Biochemist: This site on the MliC family protein from Paludibaculum mixes greasy side chains with charged and polar ones, many on loops. How does an antibody Fv cover the first kind without leaving the second short of partners?

The target is MLLASTLASATDLVVTLPGSKLLSRKVVQYSCDASAVKIGLPAVPFDVEYINGSGNNLATVPILGGLLIFANVSSASGARYAAQQYIWWEAKGSATLYLDSPAQKDKSVCQPVTRK

The starting Fv is VH: EVQLQQSGPELVQPGASVKISCKTSGYTFTNSNVHWVKQSHGKSLEWIGGIDPEDGKTSYKQSFKDKATLTVDKSSSTAYMELNSLTSEDSAVYYCATGLFDYWGQGTLVTVSA VL: DILLTQSPAILSVSPGERVSFSCRASQSVYKFLHWFQQRINGSPRLLIEYASRLASGIPSRFSGSGSGTDFTLTINSVESEDIADYYCQQIGSDEKTFGSGTKLEIK

In silico complex, binder last:
């Protein structure tokens, strides 16, 4: 007997950027502390894709069962990305998701998954 | 178990100030903001502002910027809200809540009598 | 400022009926919408977080749906203990806002 499965539909976002350079893409898998689920991150390790090129720096992060596209914003240190009320801050080999701006206290600290 | 315990009811005269406390327990005080919410009798909830206990940074609803002052005492894990220049329009129940609004204090009734 | 409009102001239903509460935001708040229950003389109690996640300790008869601007809280079989005011709240902007509330009455 074949088991029926539910297929999720996907929506493509296509943006044609001027110029001839290809975008670079880098995927980093993260595992986050116990606060992750409370602010919308998955409970298990997940992938973040960093997309760079043509003056754009983006990160895609799984949030609340979807995928949010974060755009790079100015930062005194590290790489800071924003989407909705979230800040994804990458510095010194780790990343932190913040919620509840402007105080930015509700957070989860994430580490890259080490491969052996 | 997370708990937010507020100070007791206040009966005050117009023009006075009042300071309400919110003592927290059951979590690391500096890991979550504290928010304050006003509820006038028979009316909806109104956000006043929030404070980051680690560094004392605050955010206020514009209408409360000159009315409320939020502070914390890290050593006692306690947040405070001071309301100044009280009028009858300030008579309400005031709540404190954690940063994600998942835990609330029991409320503090403030009555400003003529 | 993001305004939250709740409708209707009063819902009057019999025990066991299904009831739905509406909350509309003046701007998109994505999924940053919470639902609260407040019984008479009680503190607000978180029911639904992030539009659709059931909060800890909340009975499964409560559910939430929506994203963006249109949100719904549903009680699939109303019980007498559900007599309360119900509020939506957005945390999708720096100034948090609450809806005006919907009163649930049991016939």
């Amino acid at each position: 007997m074949l088991l029926a499965s539910t297929l999720a539909s996907a929506t493509d976002l296509v943006v044609t950027l001027p110029g001839s350079k290809l975008l670079s893409r880098k995927v980093v898998q993260y595992s986050c502390d116990a606060s992750a689920v409370k602010i919308g991150l998955p409970a298990v390790p997940f992938d973040v894709e960093y997309i760079n090129g043509s003056g754009n720096n983006l990160a895609t992060v799984p949030i609340l069962g979807g995928l949010l596209i974060f755009a790079n914003v100015s930062s005194a240190s590290g790489a800071r990305y924003a989407a909705q009320q979230y800040i994804w801050w990458e510095a010194k080999g780790s990343a932190t998701l913040y919620l509840d701006s402007p105080a930015q206290k509700d957070k989860s600290v994430c580490q890259p998954v080490t491969r052996k | 178990e997370v708990q937010l315990q507020q100070s007791g009811p206040e009966l005050v005269q117009p023009g006075a100030s009042v300071k309400i406390s919110c003592k927290t327990s059951g979590y690391t005080f500096t890991n979550s903001n504290v928010h304050w919410v006003k509820q006038s009798h028979g009316k909806s909830l109104e956000w006043i502002g929030g404070i980051d206990p680690e560094d004392g940074k605050t955010s206020y609803k514009q209408s409360f910027k000159d009315k409320a002052t939020l502070t914390v005492d890290k050593s006692s894990s306690t947040a405070y809200m001071e309301l100044n220049s009280l009028t009858s329009e300030d008579s309400a129940v005031y709540y404190c809540a954690t940063g994600l609004f998942d835990y609330w204090g029991q409320g503090t009734l403030v009555t400003v009598s003529a | 400022d993001i305004l939250l409009t709740q409708s209707p102001a009063i819902l009057s239903v019999s025990p066991g009926e299904r009831v739905s509460f509406s909350c509309r935001a003046s701007q998109s708040v994505y999924k940053f919408l919470h639902w609260f229950q407040q019984r008479i003389n009680g503190s607000p109690r978180l029911l639904i977080e992030y539009a659709s996640r059931l909060a800890s300790g909340i009975p499964s008869r409560f559910s939430g749906s929506g994203s963006g601007t249109d949100f719904t809280l549903t009680i699939n079989s109303v019980e007498s203990e559900d007599i309360a005011d119900y509020y939506c709240q957005q945390i999708g902007s720096d100034e948090k806002t609450f809806g005006s509330g919907t009163k649930l009455e049991i016939k």

Structural biologist: That depends on each side chain's surroundings. All structures and binding effects here are computed, not measured. HC and LC mark the antibody's heavy and light chains, each numbered sequentially.

Biochemist: Take LC Y50P. What does the tyrosine touch?

Structural biologist: From CDR-L2, it hydrogen-bonds to the backbone of target K38 and lies against I39, L64 and L99. With proline, predicted affinity falls sharply, and no reliable pose emerges. Proline probably cannot replace either the hydroxyl or the broad ring, and may distort the loop.

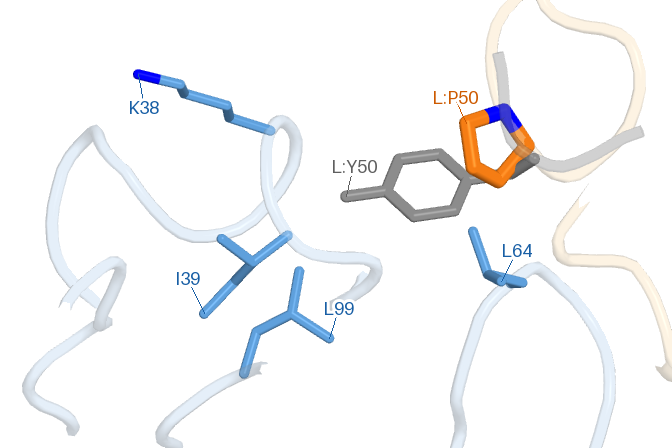
LC Y50P beside target K38, I39, L64 and L99, with the old side chain gray, the new one orange and target residues blue. In every panel, a dashed line is a polar contact in that particular model; the description keeps to bonds found in a majority of the models.

Biochemist: What about HC G99A in CDR-H3?

Structural biologist: The glycine only grazes target D100 and D106. Alanine is expected to reduce affinity, and the pose becomes uncertain. Perhaps a methyl group has no room, or the loop needs glycine's flexibility.

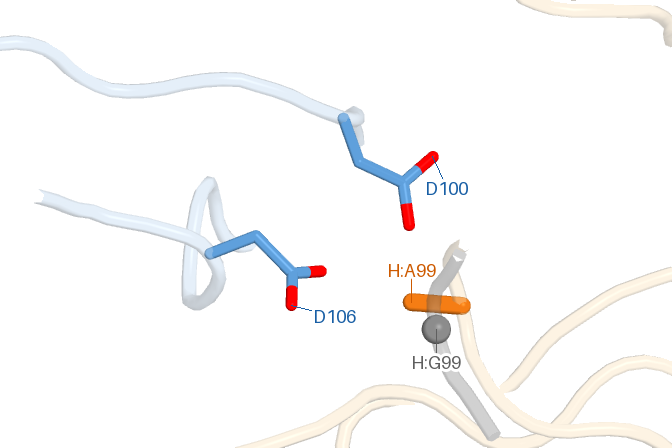
HC G99A near target D100 and D106.

Biochemist: And HC S32D/LC Y50V?

Structural biologist: The CDR-H1 serine hydrogen-bonds to target D106, while the tyrosine holds K38 and its hydrophobic neighbors. Predicted affinity falls steeply, without a trustworthy pose. Aspartate could repel D106, and valine lacks tyrosine's reach and hydroxyl, so either edit could be responsible.

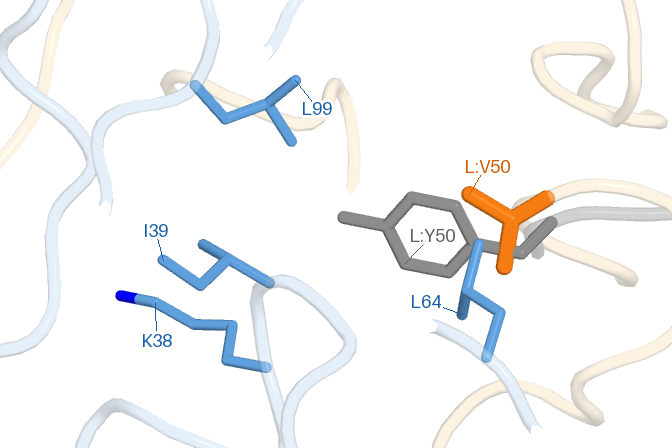
LC Y50V, with the variant laid onto the earlier design's pose, beside target K38, I39, L64 and L99.

Biochemist: How does HC N33Y/LC R53Y fare?

Structural biologist: HC N33 hydrogen-bonds to target D100. LC R53, in CDR-L2, rests on target V37 and bonds to its backbone. The pair is expected to reduce affinity greatly, and the model cannot place the antibody with confidence. Rigid rings may fit these polar contacts poorly, though the effects cannot be separated.

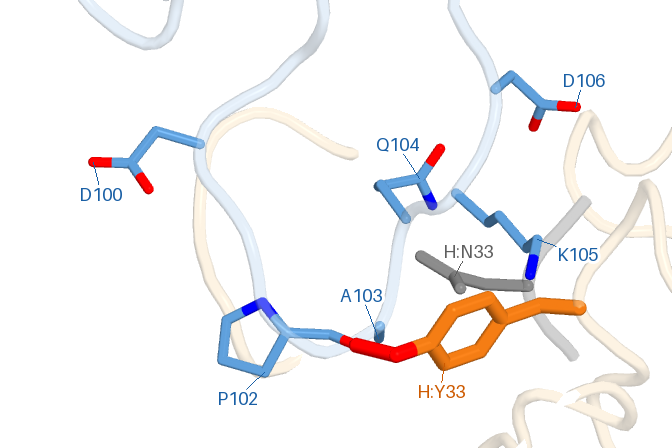
HC N33Y near target D100 and P102 through D106.

Biochemist: What happens with LC I91F in CDR-L3?

Structural biologist: The isoleucine just brushes target Q85. Predicted affinity rises, and this variant becomes the running best. The phenylalanine lightly touches Q85 and L99, while HC S32 loses its bond to target D106. The ring may fill space better, but these contacts hardly explain the gain.

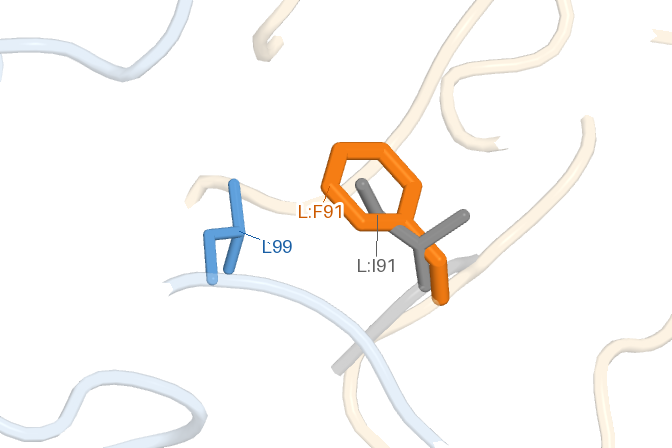
LC I91F beside target L99.

Biochemist: On that background, what of LC F32Y/D94I?

Structural biologist: F32, in CDR-L1, sits against target Q84, Q85, Y86 and L99; D94, in CDR-L3, skims Q85 and S101. Predicted affinity falls a long way, leaving no dependable pose. The added hydroxyl might crowd the interface, or branched isoleucine might strain its loop, but neither edit is isolated.

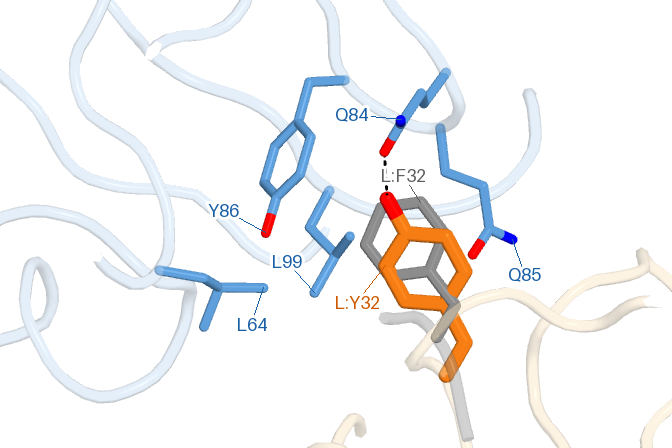
LC F32Y among target L64, Q84, Q85, Y86 and L99.

Biochemist: Does HC T58V matter?

Structural biologist: This CDR-H2 threonine makes no lasting target contact. Predicted affinity is essentially unchanged, so the running best stays. The similarly shaped valine makes none either, which probably explains the indifference, although LC Y50 slips off target L99.

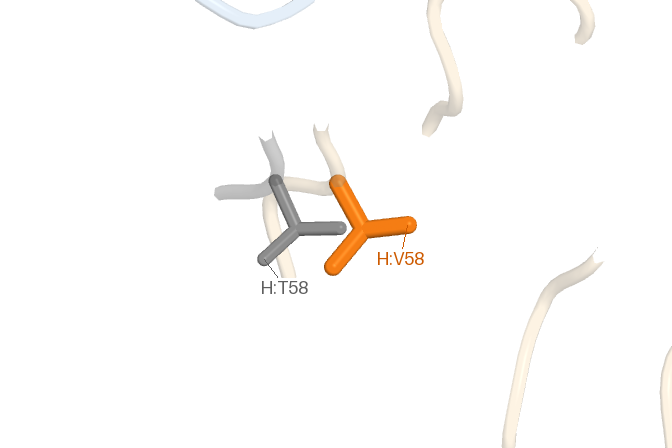
HC T58V, with no target residue close enough to be drawn.

Biochemist: And HC G50Q, in the same loop?

Structural biologist: The glycine also lacks a consistent target contact. Predicted affinity holds level, and the edit is not kept. Glutamine grazes target D100 and A103. LC Y50 gains packing on target K38, but LC D94 comes near the like-charged target D100, so small effects may cancel.

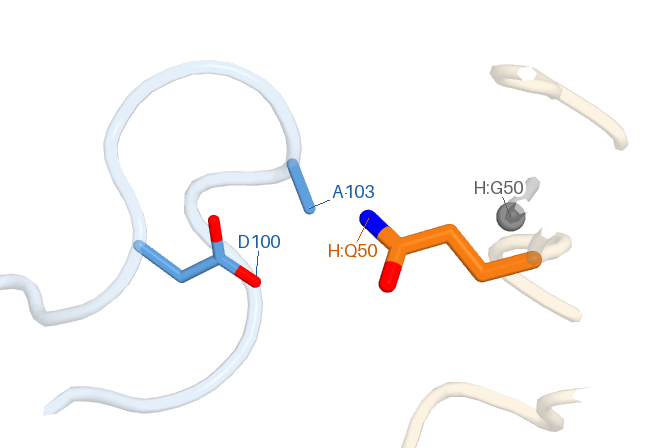
HC G50Q near target D100 and A103.

Biochemist: What does LC K31Y do?

Structural biologist: The CDR-L1 lysine lies along target L64 and hydrogen-bonds to its backbone. Tyrosine is expected to reduce affinity. It finds no stable contact, and LC F32 leaves target L99, although LC R53 gains a bond to the target K38 backbone. Lysine's flexible chain seems to reach L64 where a ring cannot.

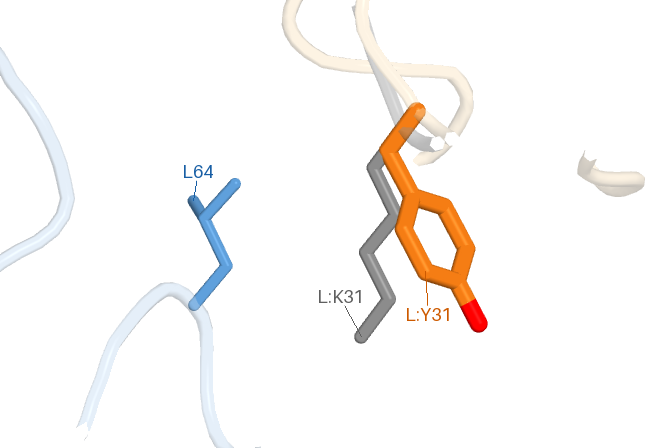
LC K31Y beside target L64.

Biochemist: What about LC K96N?

Structural biologist: That CDR-L3 lysine forms a salt bridge with target D100. The edit is expected to enhance affinity and joins LC I91F in the running best. Asparagine hydrogen-bonds to target Q104. HC N33 and H35 both gain bonds to the target A103 backbone, and H35 also packs against that residue. Meanwhile, LC K31 loses its bond to target L64, and LC Y50 its contact with L99. The shorter, neutral side chain probably lets this target loop settle into a network worth more than the salt bridge.

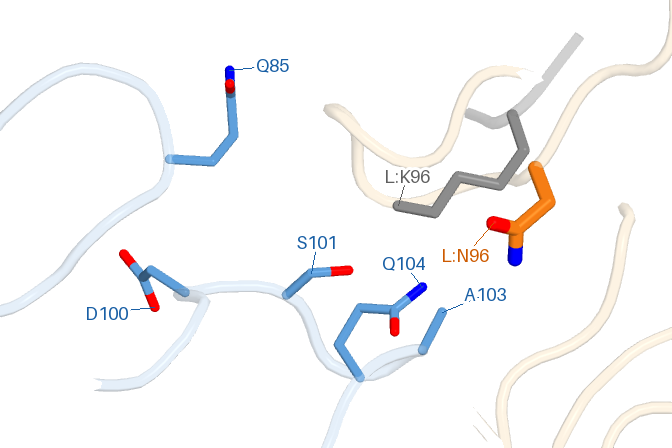
LC K96N among target Q85, D100, S101, A103 and Q104.

Biochemist: How about LC D94M?

Structural biologist: The aspartate now rests against target P102. Predicted affinity barely moves, and aspartate stays. Methionine only brushes S101, P102 and A103, and the LC G92 backbone loses a bond to target Q85. Charge appears dispensable here, but a greasy chain offers no evident benefit.

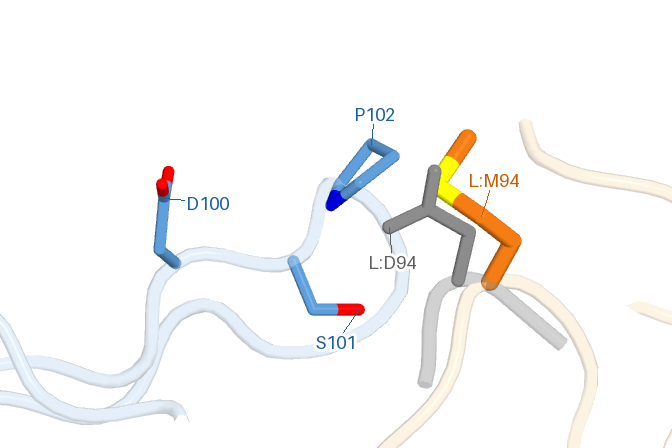
LC D94M near target D100, S101 and P102.

Biochemist: And LC F91M?

Structural biologist: In the running best, the ring packs against target L99. With methionine, predicted affinity falls. It loses L99 and merely grazes Q104, and the bond from LC G92 to target Q85 disappears. Taken with isoleucine, this suggests that a flat ring fits better than an aliphatic chain.

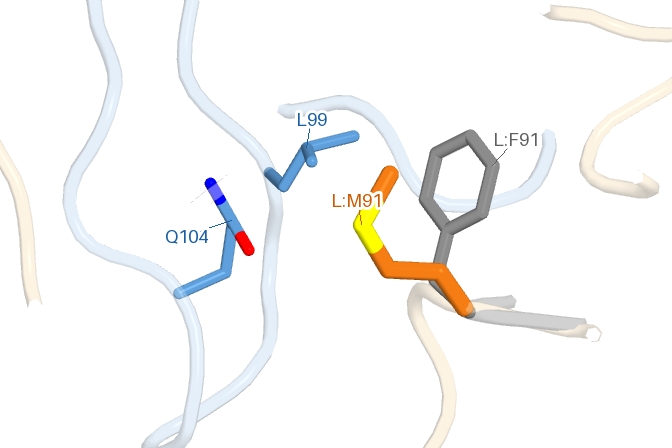
LC F91M near target L99 and Q104.

Biochemist: What comes of HC D102Y/LC F32L?

Structural biologist: HC D102, in CDR-H3, forms a salt bridge with target K38, and LC F32 contacts target Q84, Q85, Y86 and L99. Predicted affinity rises, and both edits enter the running best. Tyrosine packs on K38, while leucine keeps only Q85 and Y86. New hydrogen bonds link HC H35 to target Q104, HC S59 to the P102 backbone, and the HC G99 backbone to K38. HC W47 loses target A103, and LC G92 its bond to Q85. A ring can suit lysine's long hydrocarbon stem, and the smaller leucine may let the interface reseat, but neither edit can take the credit alone.

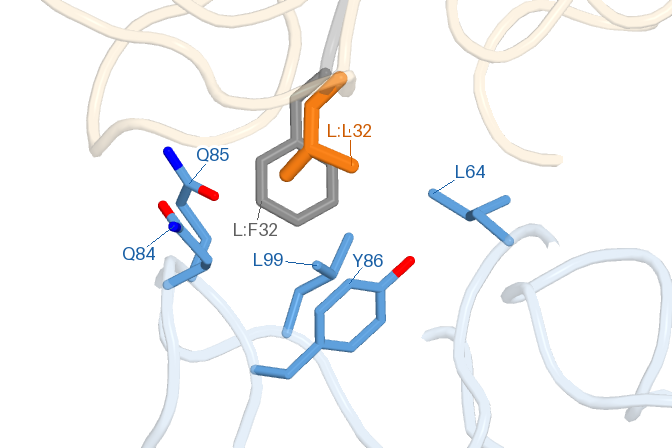
LC F32L among target L64, Q84, Q85, Y86 and L99.

Biochemist: What about HC H35Y?

Structural biologist: This CDR-H1 histidine packs on target A103 and hydrogen-bonds to its backbone and to Q104. Tyrosine is expected to reduce affinity. It retains only a faint touch on Q104. HC N33 loses its packing on Q104, and HC S59 and G99 lose their new bonds, though LC L32 reaches target L99. The larger ring, lacking histidine's nitrogens, probably unsettles the network.

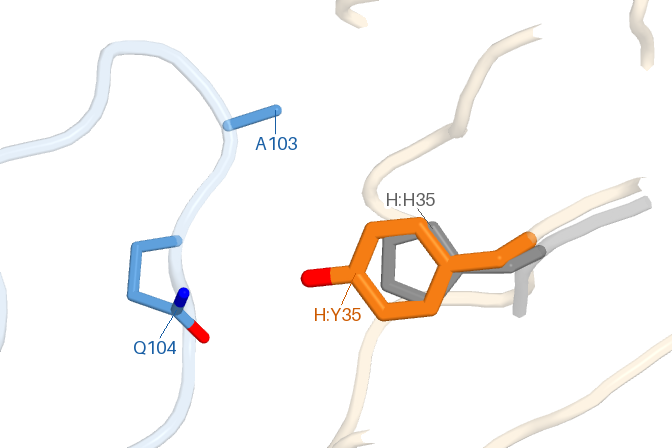
HC H35Y beside target A103 and Q104.

Biochemist: And LC Y30W?

Structural biologist: The CDR-L1 tyrosine covers target L68, Q84 and Y86. Predicted affinity stays about the same, so tyrosine remains. Tryptophan keeps those contacts and adds L64, but LC L32 loses target Y86, HC N33 loses K105, and HC G99 loses its bond to K38. The extra surface seems offset by those losses.

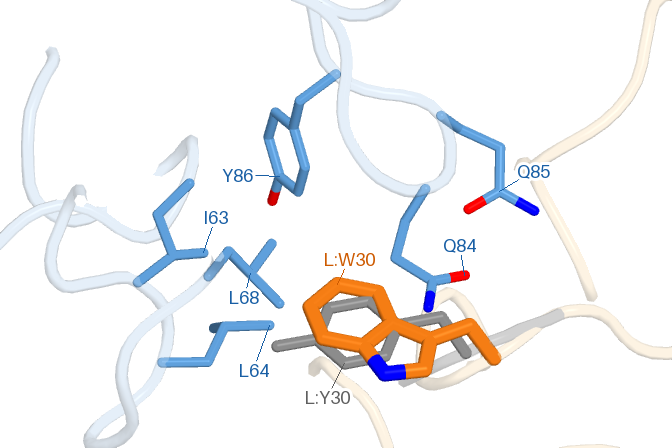
LC Y30W among target I63, L64, L68, Q84, Q85 and Y86.

Biochemist: Which design is best overall?

Structural biologist: The one carrying HC D102Y and LC F32L/I91F/K96N. Its predicted affinity is far above the starting design's, and its interface is modelled with confidence.

Its sequence is VH: EVQLQQSGPELVQPGASVKISCKTSGYTFTNSNVHWVKQSHGKSLEWIGGIDPEDGKTSYKQSFKDKATLTVDKSSSTAYMELNSLTSEDSAVYYCATGLFYYWGQGTLVTVSA VL: DILLTQSPAILSVSPGERVSFSCRASQSVYKLLHWFQQRINGSPRLLIEYASRLASGIPSRFSGSGSGTDFTLTINSVESEDIADYYCQQFGSDENTFGSGTKLEIK

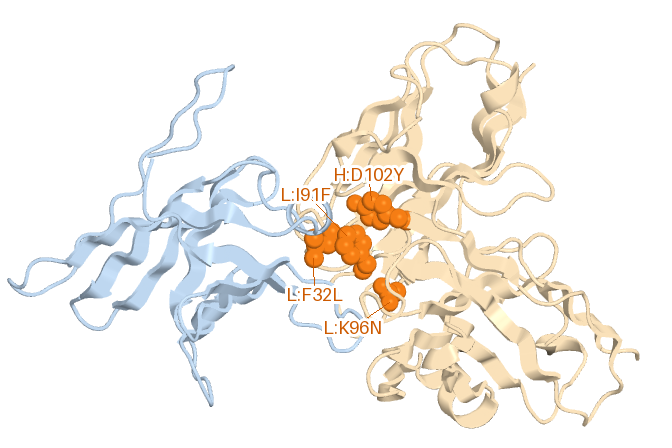
The whole final complex, with the target pale blue, the binder pale orange and side chains that differ from the start as orange spheres.

Biochemist: So what does this target want from a binder?

Structural biologist: The predictions favor broad side chains on its hydrophobic surface: an aromatic at LC 30 over target L68 and Y86, phenylalanine at LC 91 against L99, and tyrosine at LC 50 over I39 and L64. Long, flexible donors, LC K31 and R53, reach the backbone at target L64 and V37. HC Y102 against target K38 and LC L32 against Q85 and Y86 are supported only as a pair.

Along the target loop from P102 to D106, they favor compact hydrogen-bonding residues: HC S32, N33, H35 and S59, and LC N96. HC D52 and E54 pair with target K105, and HC L100 packs on K38, Q104 and D106, though no variant tests those three positions.

The predictions argue against proline at LC 50, alanine at HC 99, methionine at LC 91, and tyrosine at HC 35 or LC 31, while the edits at HC 50, HC 58 and LC 94 alone bring no gain. Nor do they favor keeping every salt bridge, since close packing and well-placed neutral hydrogen bonds can serve this site better.